The target was the bacterial ferric uptake regulation protein, a regulator of iron-responsive genes. The binding site was a largely basic helical surface, with neighbouring strands and loops adding acidic, basic and aromatic side chains.

Target sequence: MPQTEAPGRLQAELLARGVRMTRQRRTILGIIETADQHLDVGMILRKARKADPTIDRVTVYRTIKLLKRHGLVDELDLLHLRGDKHYYERHPQREHLHMACLRCGKVMEFESDLFERLKGQVERDCRFHIIVTRVEMGGYCADCRR

Starting binder, a 75-residue minibinder: MSEKEIKKMIFEELRKYLKEREFDDVESMQDEVMRFLFENDADEKIAREVSKVLDKYDKMDKRDFLRWLEREIRR

This is the structural model for those sequences.
Amino acid sequence: MPQTEAPGRLQAELLARGVRMTRQRRTILGIIETADQHLDVGMILRKARKADPTIDRVTVYRTIKLLKRHGLVDELDLLHLRGDKHYYERHPQREHLHMACLRCGKVMEFESDLFERLKGQVERDCRFHIIVTRVEMGGYCADCRR
Amino acid sequence: MSEKEIKKMIFEELRKYLKEREFDDVESMQDEVMRFLFENDADEKIAREVSKVLDKYDKMDKRDFLRWLEREIRR
């Protein structure tokens, strides 16, 4: 259980936007902030309840909605390759694409200057201001493509 | 527009949304129900009511939930 630590990035961002911070909200933010994988709501709820059994599903969804509204997390469907669930991750400082293995369901991330150059071209050629970009690719990971 | 009328409208849209969807398991259906409510700005009171129903009937599947929705829409 985290104690007396400096607030994580998500908490600091919400506080800067005037959002009221509760103990339950801090717990959920900590889980999302420190996750080393994409999380669905079931995973978030189970982890949260280990720290605070009073946290319920509604509190988790409210926190996710708040984070989505402020652009602090991304909602991913991963081409529905892992069922109908939705996954959440902290919005990165640099955008990246997600690759999902069609066989084992492993999710990987990739960043490249080419992605930023492509967005620049879109804005110029289409005279369109991009606010959000998501790129998802389905394929076979090294273990599954043999 | 009254709270009751708003609730009925949300439940009618939820019913339409779920009708043509298939789910791998009960948790996936429950997740989609809750996500729908929050994406469509359902009142917290409505969201808590639905959450209680989903939890009360352990493993309430899509058929059972649609039946409950139908009842609520007709009240």
């Amino acid at each position: 259980m985290p104690q007396t630590e400096a607030p994580g990035r998500l908490q600091a961002e919400l506080l800067a936007r005037g959002v009221r911070m509760t103990r339950q909200r801090r717990t959920i933010l900590g889980i999302i902030e420190t996750a080393d994988q994409h999380l669905d709501v079931g995973m978030i709820l189970r982890k949260a309840r280990k720290a605070d059994p009073t946290i319920d599903r509604v509190t988790v969804y409210r926190t996710i909605k708040l984070l989505k509204r402020h652009g602090l997390v991304d909602e991913l469907d991963l081409l529905h390759l892992r069922g109908d669930k939705h996954y959440y991750e902290r919005h990165p400082q640099r955008e990246h694409l997600h690759m999902a293995c069609l066989r084992c369901g492993k999710v990987m991330e990739f960043e490249s200057d080419l992605f930023e150059r492509l967005k620049g071209q879109v804005e110029r050629d289409c005279r369109f201001h991009i606010i959000v970009t998501r790129v998802e690719m389905g394929g076979y990971c090294a273990d599954c493509r043999r | 527009m009254s709270e009751k009328e708003i609730k009925k409208m949300i439940f009618e849209e939820l019913r339409k949304y779920l009708k043509e969807r298939e789910f791998d398991d009960v948790e996936s259906m429950q997740d989609e129900v809750m996500r729908f409510l929050f994406e469509n700005d359902a009142d917290e009171k409505i969201a808590r009511e639905v959450s209680k129903v989903l939890d009360k009937y352990d493993k309430m599947d899509k058929r059972d939930f649609l039946r409950w929705l139908e009842r609520e829409i007709r009240r």

All structures and binding changes here came from computational modelling, and none was measured. At the start, the binder's helix 2 lay across target Y61, helix 3 faced target D56, R57, V58 and R62, and the loop between them reached target K65. Each design was made from the best one up to that point, called the reference, and compared with it.

## Design 1: D31Y

With D31Y, predicted binding deteriorated relative to the starting reference. Binder D31, in helix 2, had hydrogen bonded to target Y61, including through a backbone group. The tyrosine variant could not be placed reliably on the target, so its contacts were unknown. A large ring probably fitted poorly where a short polar group had been, and the replacement was dropped.

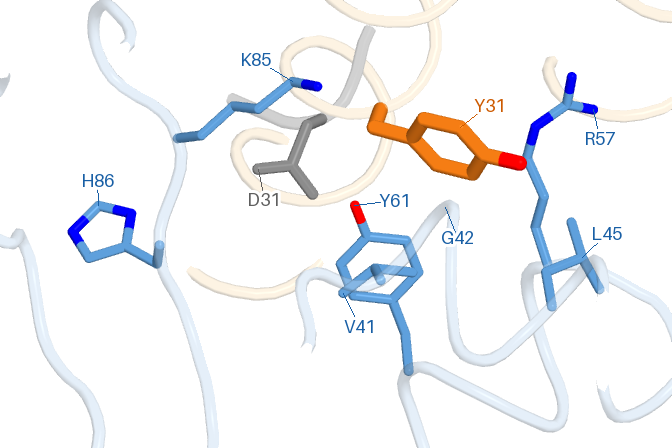
Binder D31Y near target V41, R57, Y61 and H86, with the old side chain in gray, the new one in orange and target residues in blue. Throughout, dashed lines are the polar contacts of just the one model drawn; only those that persist from model to model count as bonds in the text.

## Design 2: E27D/Q30Y/R48K

Given E27D/Q30Y/R48K, the binder was predicted to bind far worse, and the reference stayed. In helix 2, E27 had paired with target K85 and Q30 had only grazed target R57. In helix 3, R48 had formed a salt bridge with target D56 and rested on target V58. No dependable complex emerged. Both charge-preserving replacements shortened a side chain's reach, but the added tyrosine could equally have been responsible.

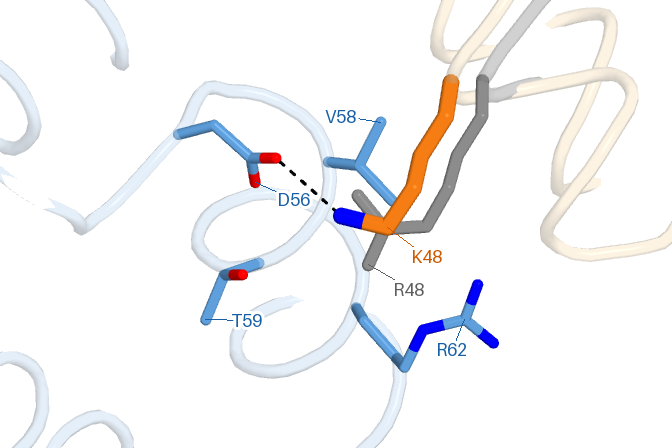
Binder R48K beside target D56, V58, T59 and R62.

## Design 3: E44F

For the E44F variant, computed affinity held about steady. Binder E44, in helix 3, had lain against target R62 and formed a salt bridge with it. Phenylalanine gave up the charge pair but contacted both V58 and R62 of the target, so the added nonpolar contact may have offset the loss. It was not carried forward.

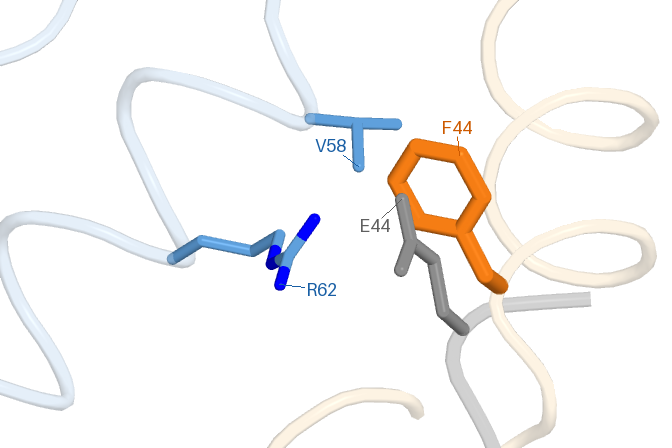
Binder E44F beside target V58 and R62.

## Design 4: S28E/E44P/R67E

Carrying S28E/E44P/R67E, the design was modelled as a much weaker binder than the reference and was discarded. S28 in helix 2 had brushed target D84 and K85, while R67 in helix 4 had no consistent target contact. The variant's binding geometry was uncertain. Since design 3 had tolerated losing the E44 salt bridge, likelier causes included proline distorting helix 3 or the new E28 repelling target D84.

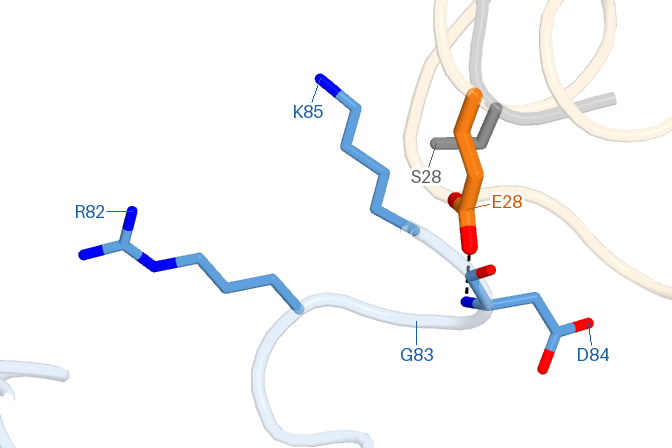
Binder S28E beside target R82, G83, D84 and K85.

## Design 5: D31M/F38Q/E39K

Once D31M/F38Q/E39K was made, the binder was expected to grip far more loosely, so the reference stood. All three positions lay in helix 2, where D31 had hydrogen bonded to target Y61, F38 had leaned on target Y61 and R62, and E39 had paired with target K68. No trustworthy placement was found. Lysine facing lysine was one plausible problem, though it could not be separated from the other changes.

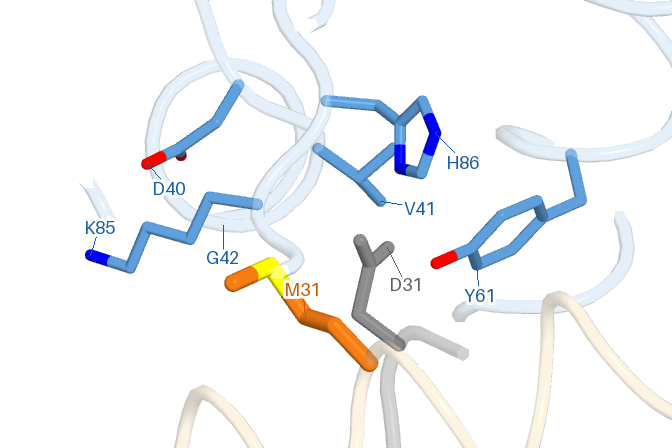
Binder D31M near target V41, Y61, K85 and H86.

## Design 6: E27D/D41N/S51R

With E27D/D41N/S51R in place, the binder was predicted to bind much worse, and none of the three was kept. Binder E27 and the loop residue D41 had formed salt bridges with target K85 and K65 respectively, and S51 in helix 3 had hydrogen bonded to target R57. The new contacts could not be resolved, but removing an acid and adding an arginine probably suited this basic surface poorly.

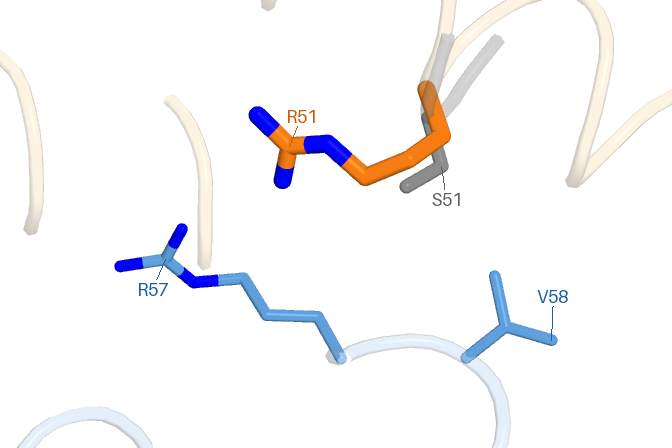
Binder S51R beside target R57 and V58.

## Design 7: F38Y/E39P/E44G

For F38Y/E39P/E44G, modelled binding deteriorated sharply, leaving the reference unchanged. The replacements enlarged the ring next to target Y61 and removed the acids paired with target K68 and R62. Proline and glycine also tend to destabilize helices, and here they entered both interface helices. Without a reliable bound structure, these remained only possible explanations.

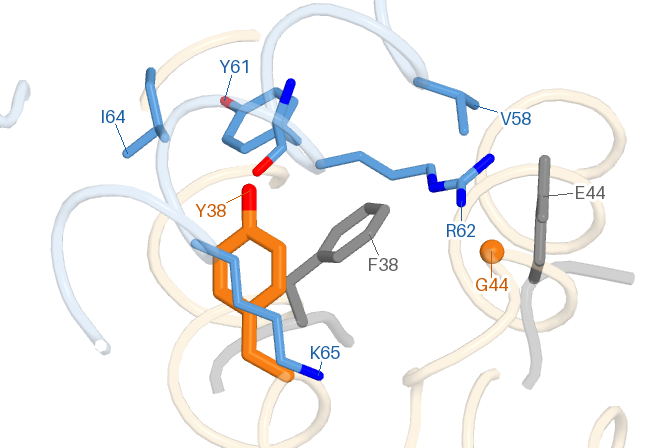
Binder F38Y and E44G, with the variant laid onto the reference's pose, near target V58, Y61, R62 and K65.

## Design 8: F23Y/D41S/D55N

Given F23Y/D41S/D55N, the binder was expected to bind far worse, and the set was dropped. F23, in the loop before helix 2, had made only slight contact with target D84. Binder D41 had paired with target K65, and D55 in helix 3 with target R57. The variant had no clear docking position. Neutralizing two salt bridges at once was a plausible cause, although the tyrosine was not tested alone.

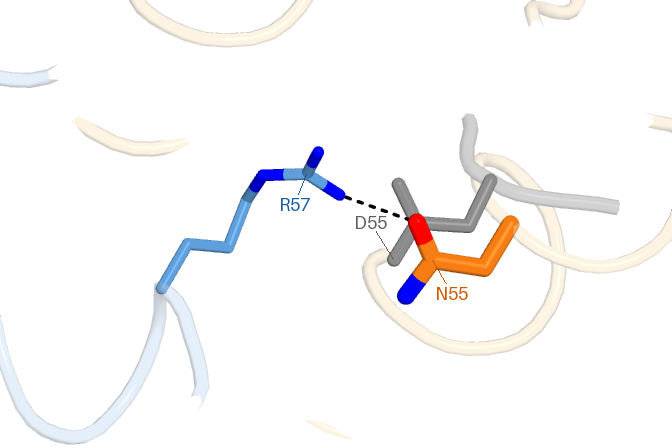
Binder D55N beside target R57.

## Design 9: F38V

For the F38V variant, predicted affinity improved greatly, and it became the reference. Valine in helix 2 kept the packing against target Y61 and R62, and added packing and a backbone hydrogen bond with target K65.

Other contacts shifted too. Binder M34 reached target V58, S51 hydrogen bonded to target D56, and D31 traded its backbone hydrogen bond to target Y61 for packing. Binder E39 no longer sat close to the like-charged target E75, while E44 stopped packing against target R62. The smaller hydrophobic side chain probably let the helix seat better, and as the only replacement it earned the credit.

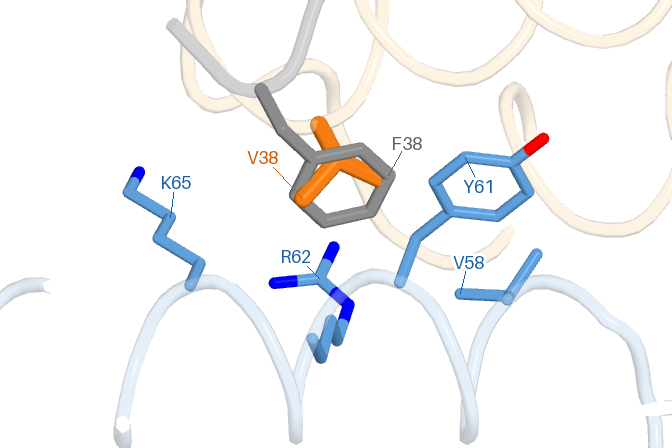
Binder F38V beside target V58, Y61, R62 and K65.

## Design 10: E27R/D31N/S51E

Carrying E27R/D31N/S51E, the design was computed to be a stronger binder, and all three joined F38V in the reference. Binder E27 had paired with target R46 and K85 but also sat near the acidic target D40, whereas R27 made no lasting contact. N31 touched target V41, hydrogen bonded to target R57 and made a backbone hydrogen bond with target Y61.

In helix 3, E51 exchanged serine's hydrogen bond to target D56 for a salt bridge with target R57 and a hydrogen bond to its backbone, despite the nearby charge of D56. Binder D55 lost its own pairing with R57, while binder D24 and E32 gained polar contacts to target R82 and H86 respectively. Fuller engagement of target R57 may have helped, but no replacement was isolated.

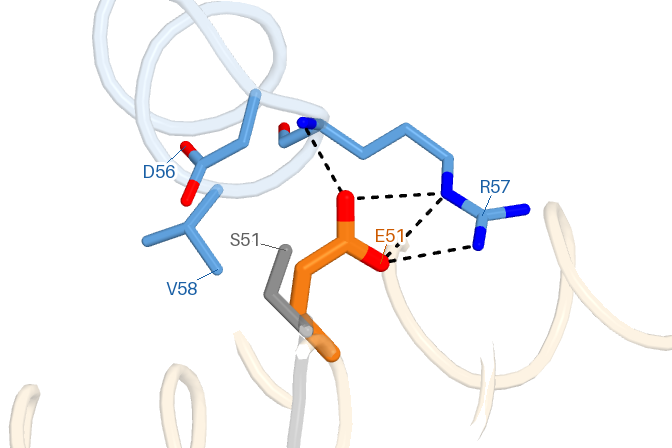
Binder S51E beside target D56, R57 and V58.

## Design 11: A47F

Once A47F was made, the modelled grip was far looser than that of the reference, so alanine stayed. Binder A47, in helix 3, had sat directly against target V58. The phenylalanine variant could not be docked convincingly, which suggested that a space suited to a methyl group had no room for a ring.

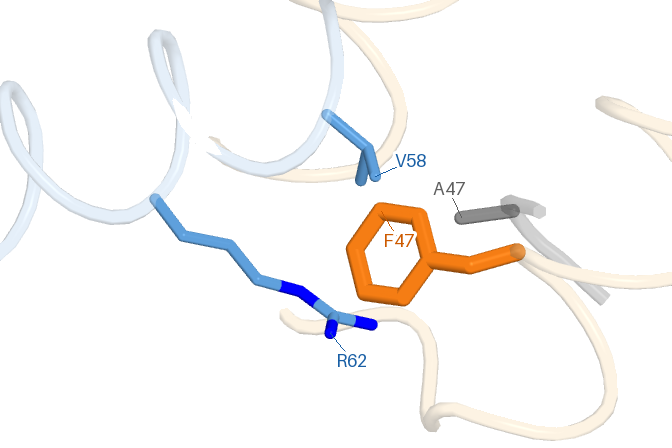
Binder A47F beside target V58 and R62.

## Design 12: Q30Y/N31L/R35N

With Q30Y/N31L/R35N in place, predicted binding was much worse, and the reference was retained. In helix 2, Q30 had been marginal, but N31 had hydrogen bonded to target R57 and Y61, and R35 had stretched across target Y61 and H86 to pair with target E75. No reliable complex was obtained. Leucine's lack of polar side-chain atoms and asparagine's lack of length and charge could both have contributed.

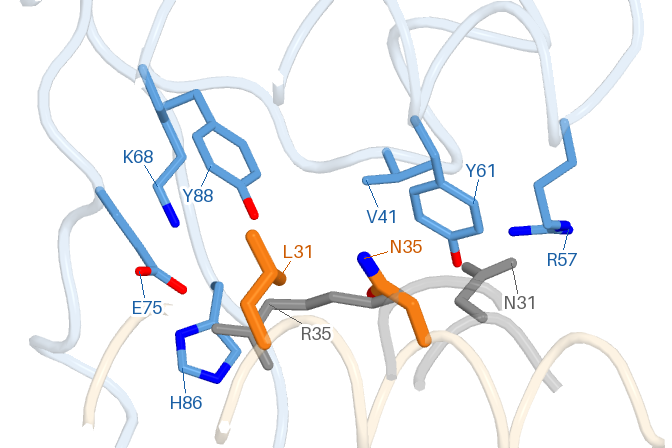
Binder R35N and N31L near target V41, R57, Y61, E75 and H86.

## Design 13: N31Q/E32K/E39D

For N31Q/E32K/E39D, computed binding deteriorated markedly, and the set was rejected. These helix 2 replacements lengthened the amide beside target R57 and Y61, reversed the charge that had hydrogen bonded to target H86, and shortened the acid paired with target K68. The resulting interface was uncertain. Polar contacts depend on distance, so even the two conservative changes may have mattered.

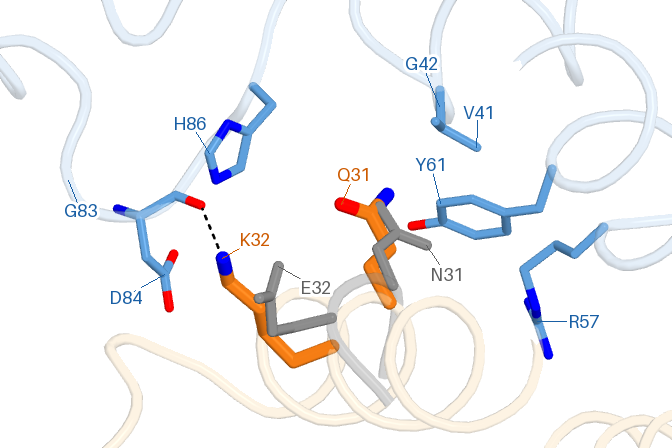
Binder N31Q and E32K near target V41, R57, Y61, D84 and H86.

## Design 14: D24R/E32Y/R35W

Given D24R/E32Y/R35W, the binder was predicted to bind far worse, and nothing was carried forward. The binder's loop residue D24 had paired with target R82 and K85, which arginine might instead repel. Two bulky rings also replaced the residues contacting target H86, removing the salt-bridge partner of target E75. The model gave no credible arrangement with which to tell these effects apart.

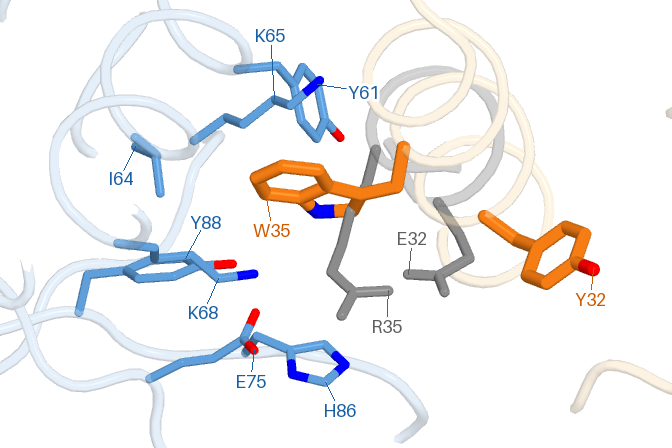
Binder R35W and E32Y near target Y61, K68, E75, H86 and Y88.

## Design 15: E22R/F23W/E32Q

For the E22R/F23W/E32Q variant, modelled affinity declined steeply, so the reference remained. In the binder's loop, E22 had skimmed target R82 and D84 and F23 had rested on D84, but neither new residue held a contact. Q32 lay against target D84 instead of hydrogen bonding to target H86. Binder R21 gained a salt bridge to D84, apparently too little compensation: binder D24 and E44 lost theirs to target R82 and R62, and binder R27 approached the like-charged target R57.

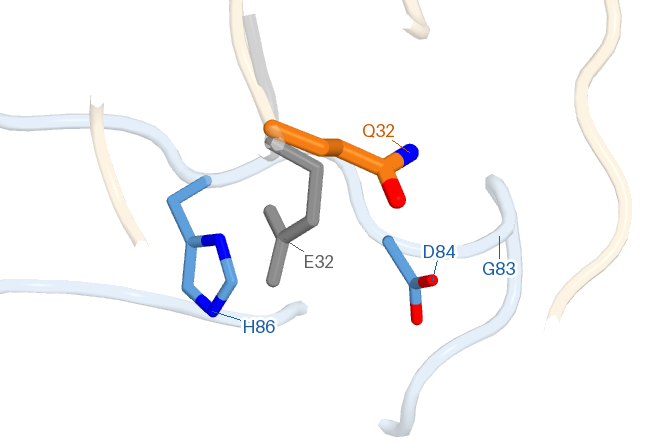
Binder E32Q beside target G83, D84 and H86.

## Design 16: Q30L/N31L/R35M

Carrying Q30L/N31L/R35M, the design was predicted to be a much weaker binder and was set aside. L30 made no regular contact, and L31 touched target D84 in place of asparagine's contacts with target V41, R57 and Y61. M35 still covered target Y61 and H86 but could not pair with target E75, and binder D24 lost its bridge to target R82. Nonpolar contact seemed a poor substitute for this polar network.

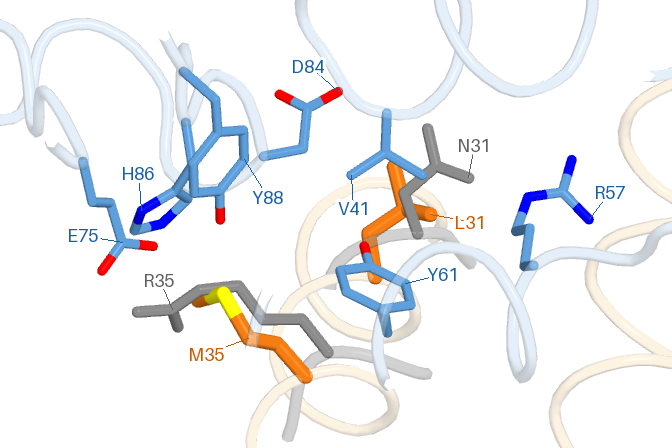
Binder R35M and N31L near target R57, Y61, E75, D84 and H86.

## Design 17: K7R/D24T/V33A

Once K7R/D24T/V33A was made, the binder was expected to grip more tightly, and it became the reference. Binder D24 had paired with target R82 and K85 while sitting near the like-charged target D84. T24 instead hydrogen bonded to D84, including through the backbone, and packed against K85.

Binder V38 gained contact with target V58 as A47 lost it, and E39 added a backbone hydrogen bond to target K65. Positions 7 in helix 1 and 33 in helix 2 had no persistent target contact before or after. Trading repulsion for hydrogen bonds was the most visible explanation, but indirect effects from those two could not be excluded.

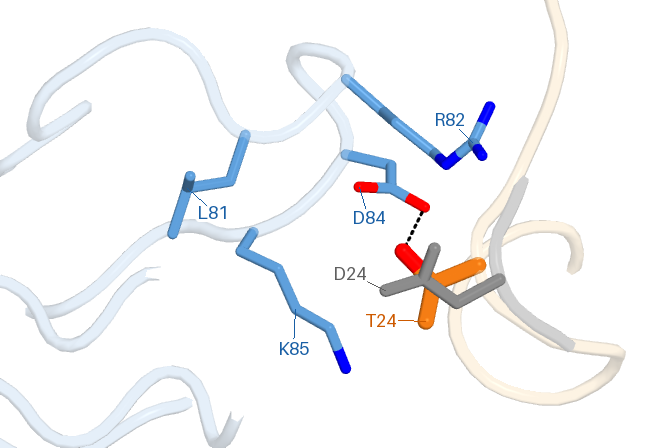
Binder D24T beside target L81, R82, D84 and K85.

## Design 18: F23Y/R35N/E44Q

With F23Y/R35N/E44Q in place, computed binding was far worse, and the reference was kept. Binder F23 had rested on target D84, and E44 by now only grazed target R62. The variant could not be positioned with confidence. Losing R35's contacts with target Y61, E75 and H86 was the leading suspect, though R35 was never replaced alone.

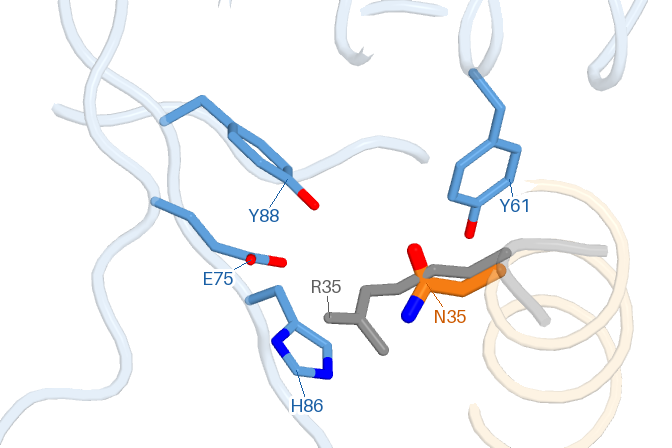
Binder R35N beside target Y61, E75, H86 and Y88.

## What the predictions favored

The best binder was design 17, which carried K7R/D24T/E27R/D31N/V33A/F38V/S51E. It was predicted to bind far better than the start, with a confidently modelled interface.

Final sequence: MSEKEIRKMIFEELRKYLKEREFTDVRSMQNEAMRFLVENDADEKIAREVEKVLDKYDKMDKRDFLRWLEREIRR

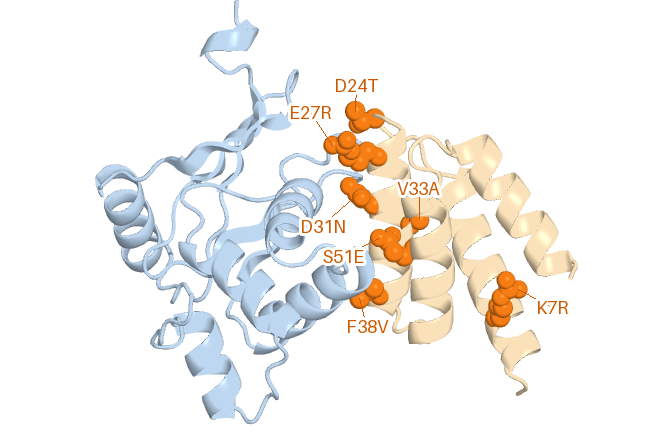
The whole final complex, with the target in pale blue, the binder in pale orange and side chains that differ from the start as orange spheres.

Helix 2 carried the centre of the interface, around target Y61. There the predictions favored a compact hydrophobic residue at binder position 38, the only gain traced to a single replacement. They also favored a short polar residue at 31 and, on evidence from combined replacements, arginine at 35 to reach target E75. Binder M34 supplied packing but was never varied.

Around that centre, the favored designs had acids at binder positions 32, 39, 41 and 51, facing target H86, K68, K65 and R57 respectively, and R48 facing target D56. The best also had a small neutral hydrogen-bonding residue at 24, beside target D84. Position 44 tolerated phenylalanine.

The predictions argued most directly against large rings at binder positions 31 and 47. Less directly, they argued against proline or glycine in the interface helices, replacing the polar network with hydrophobic residues, and removing or reversing several acids that faced this basic surface.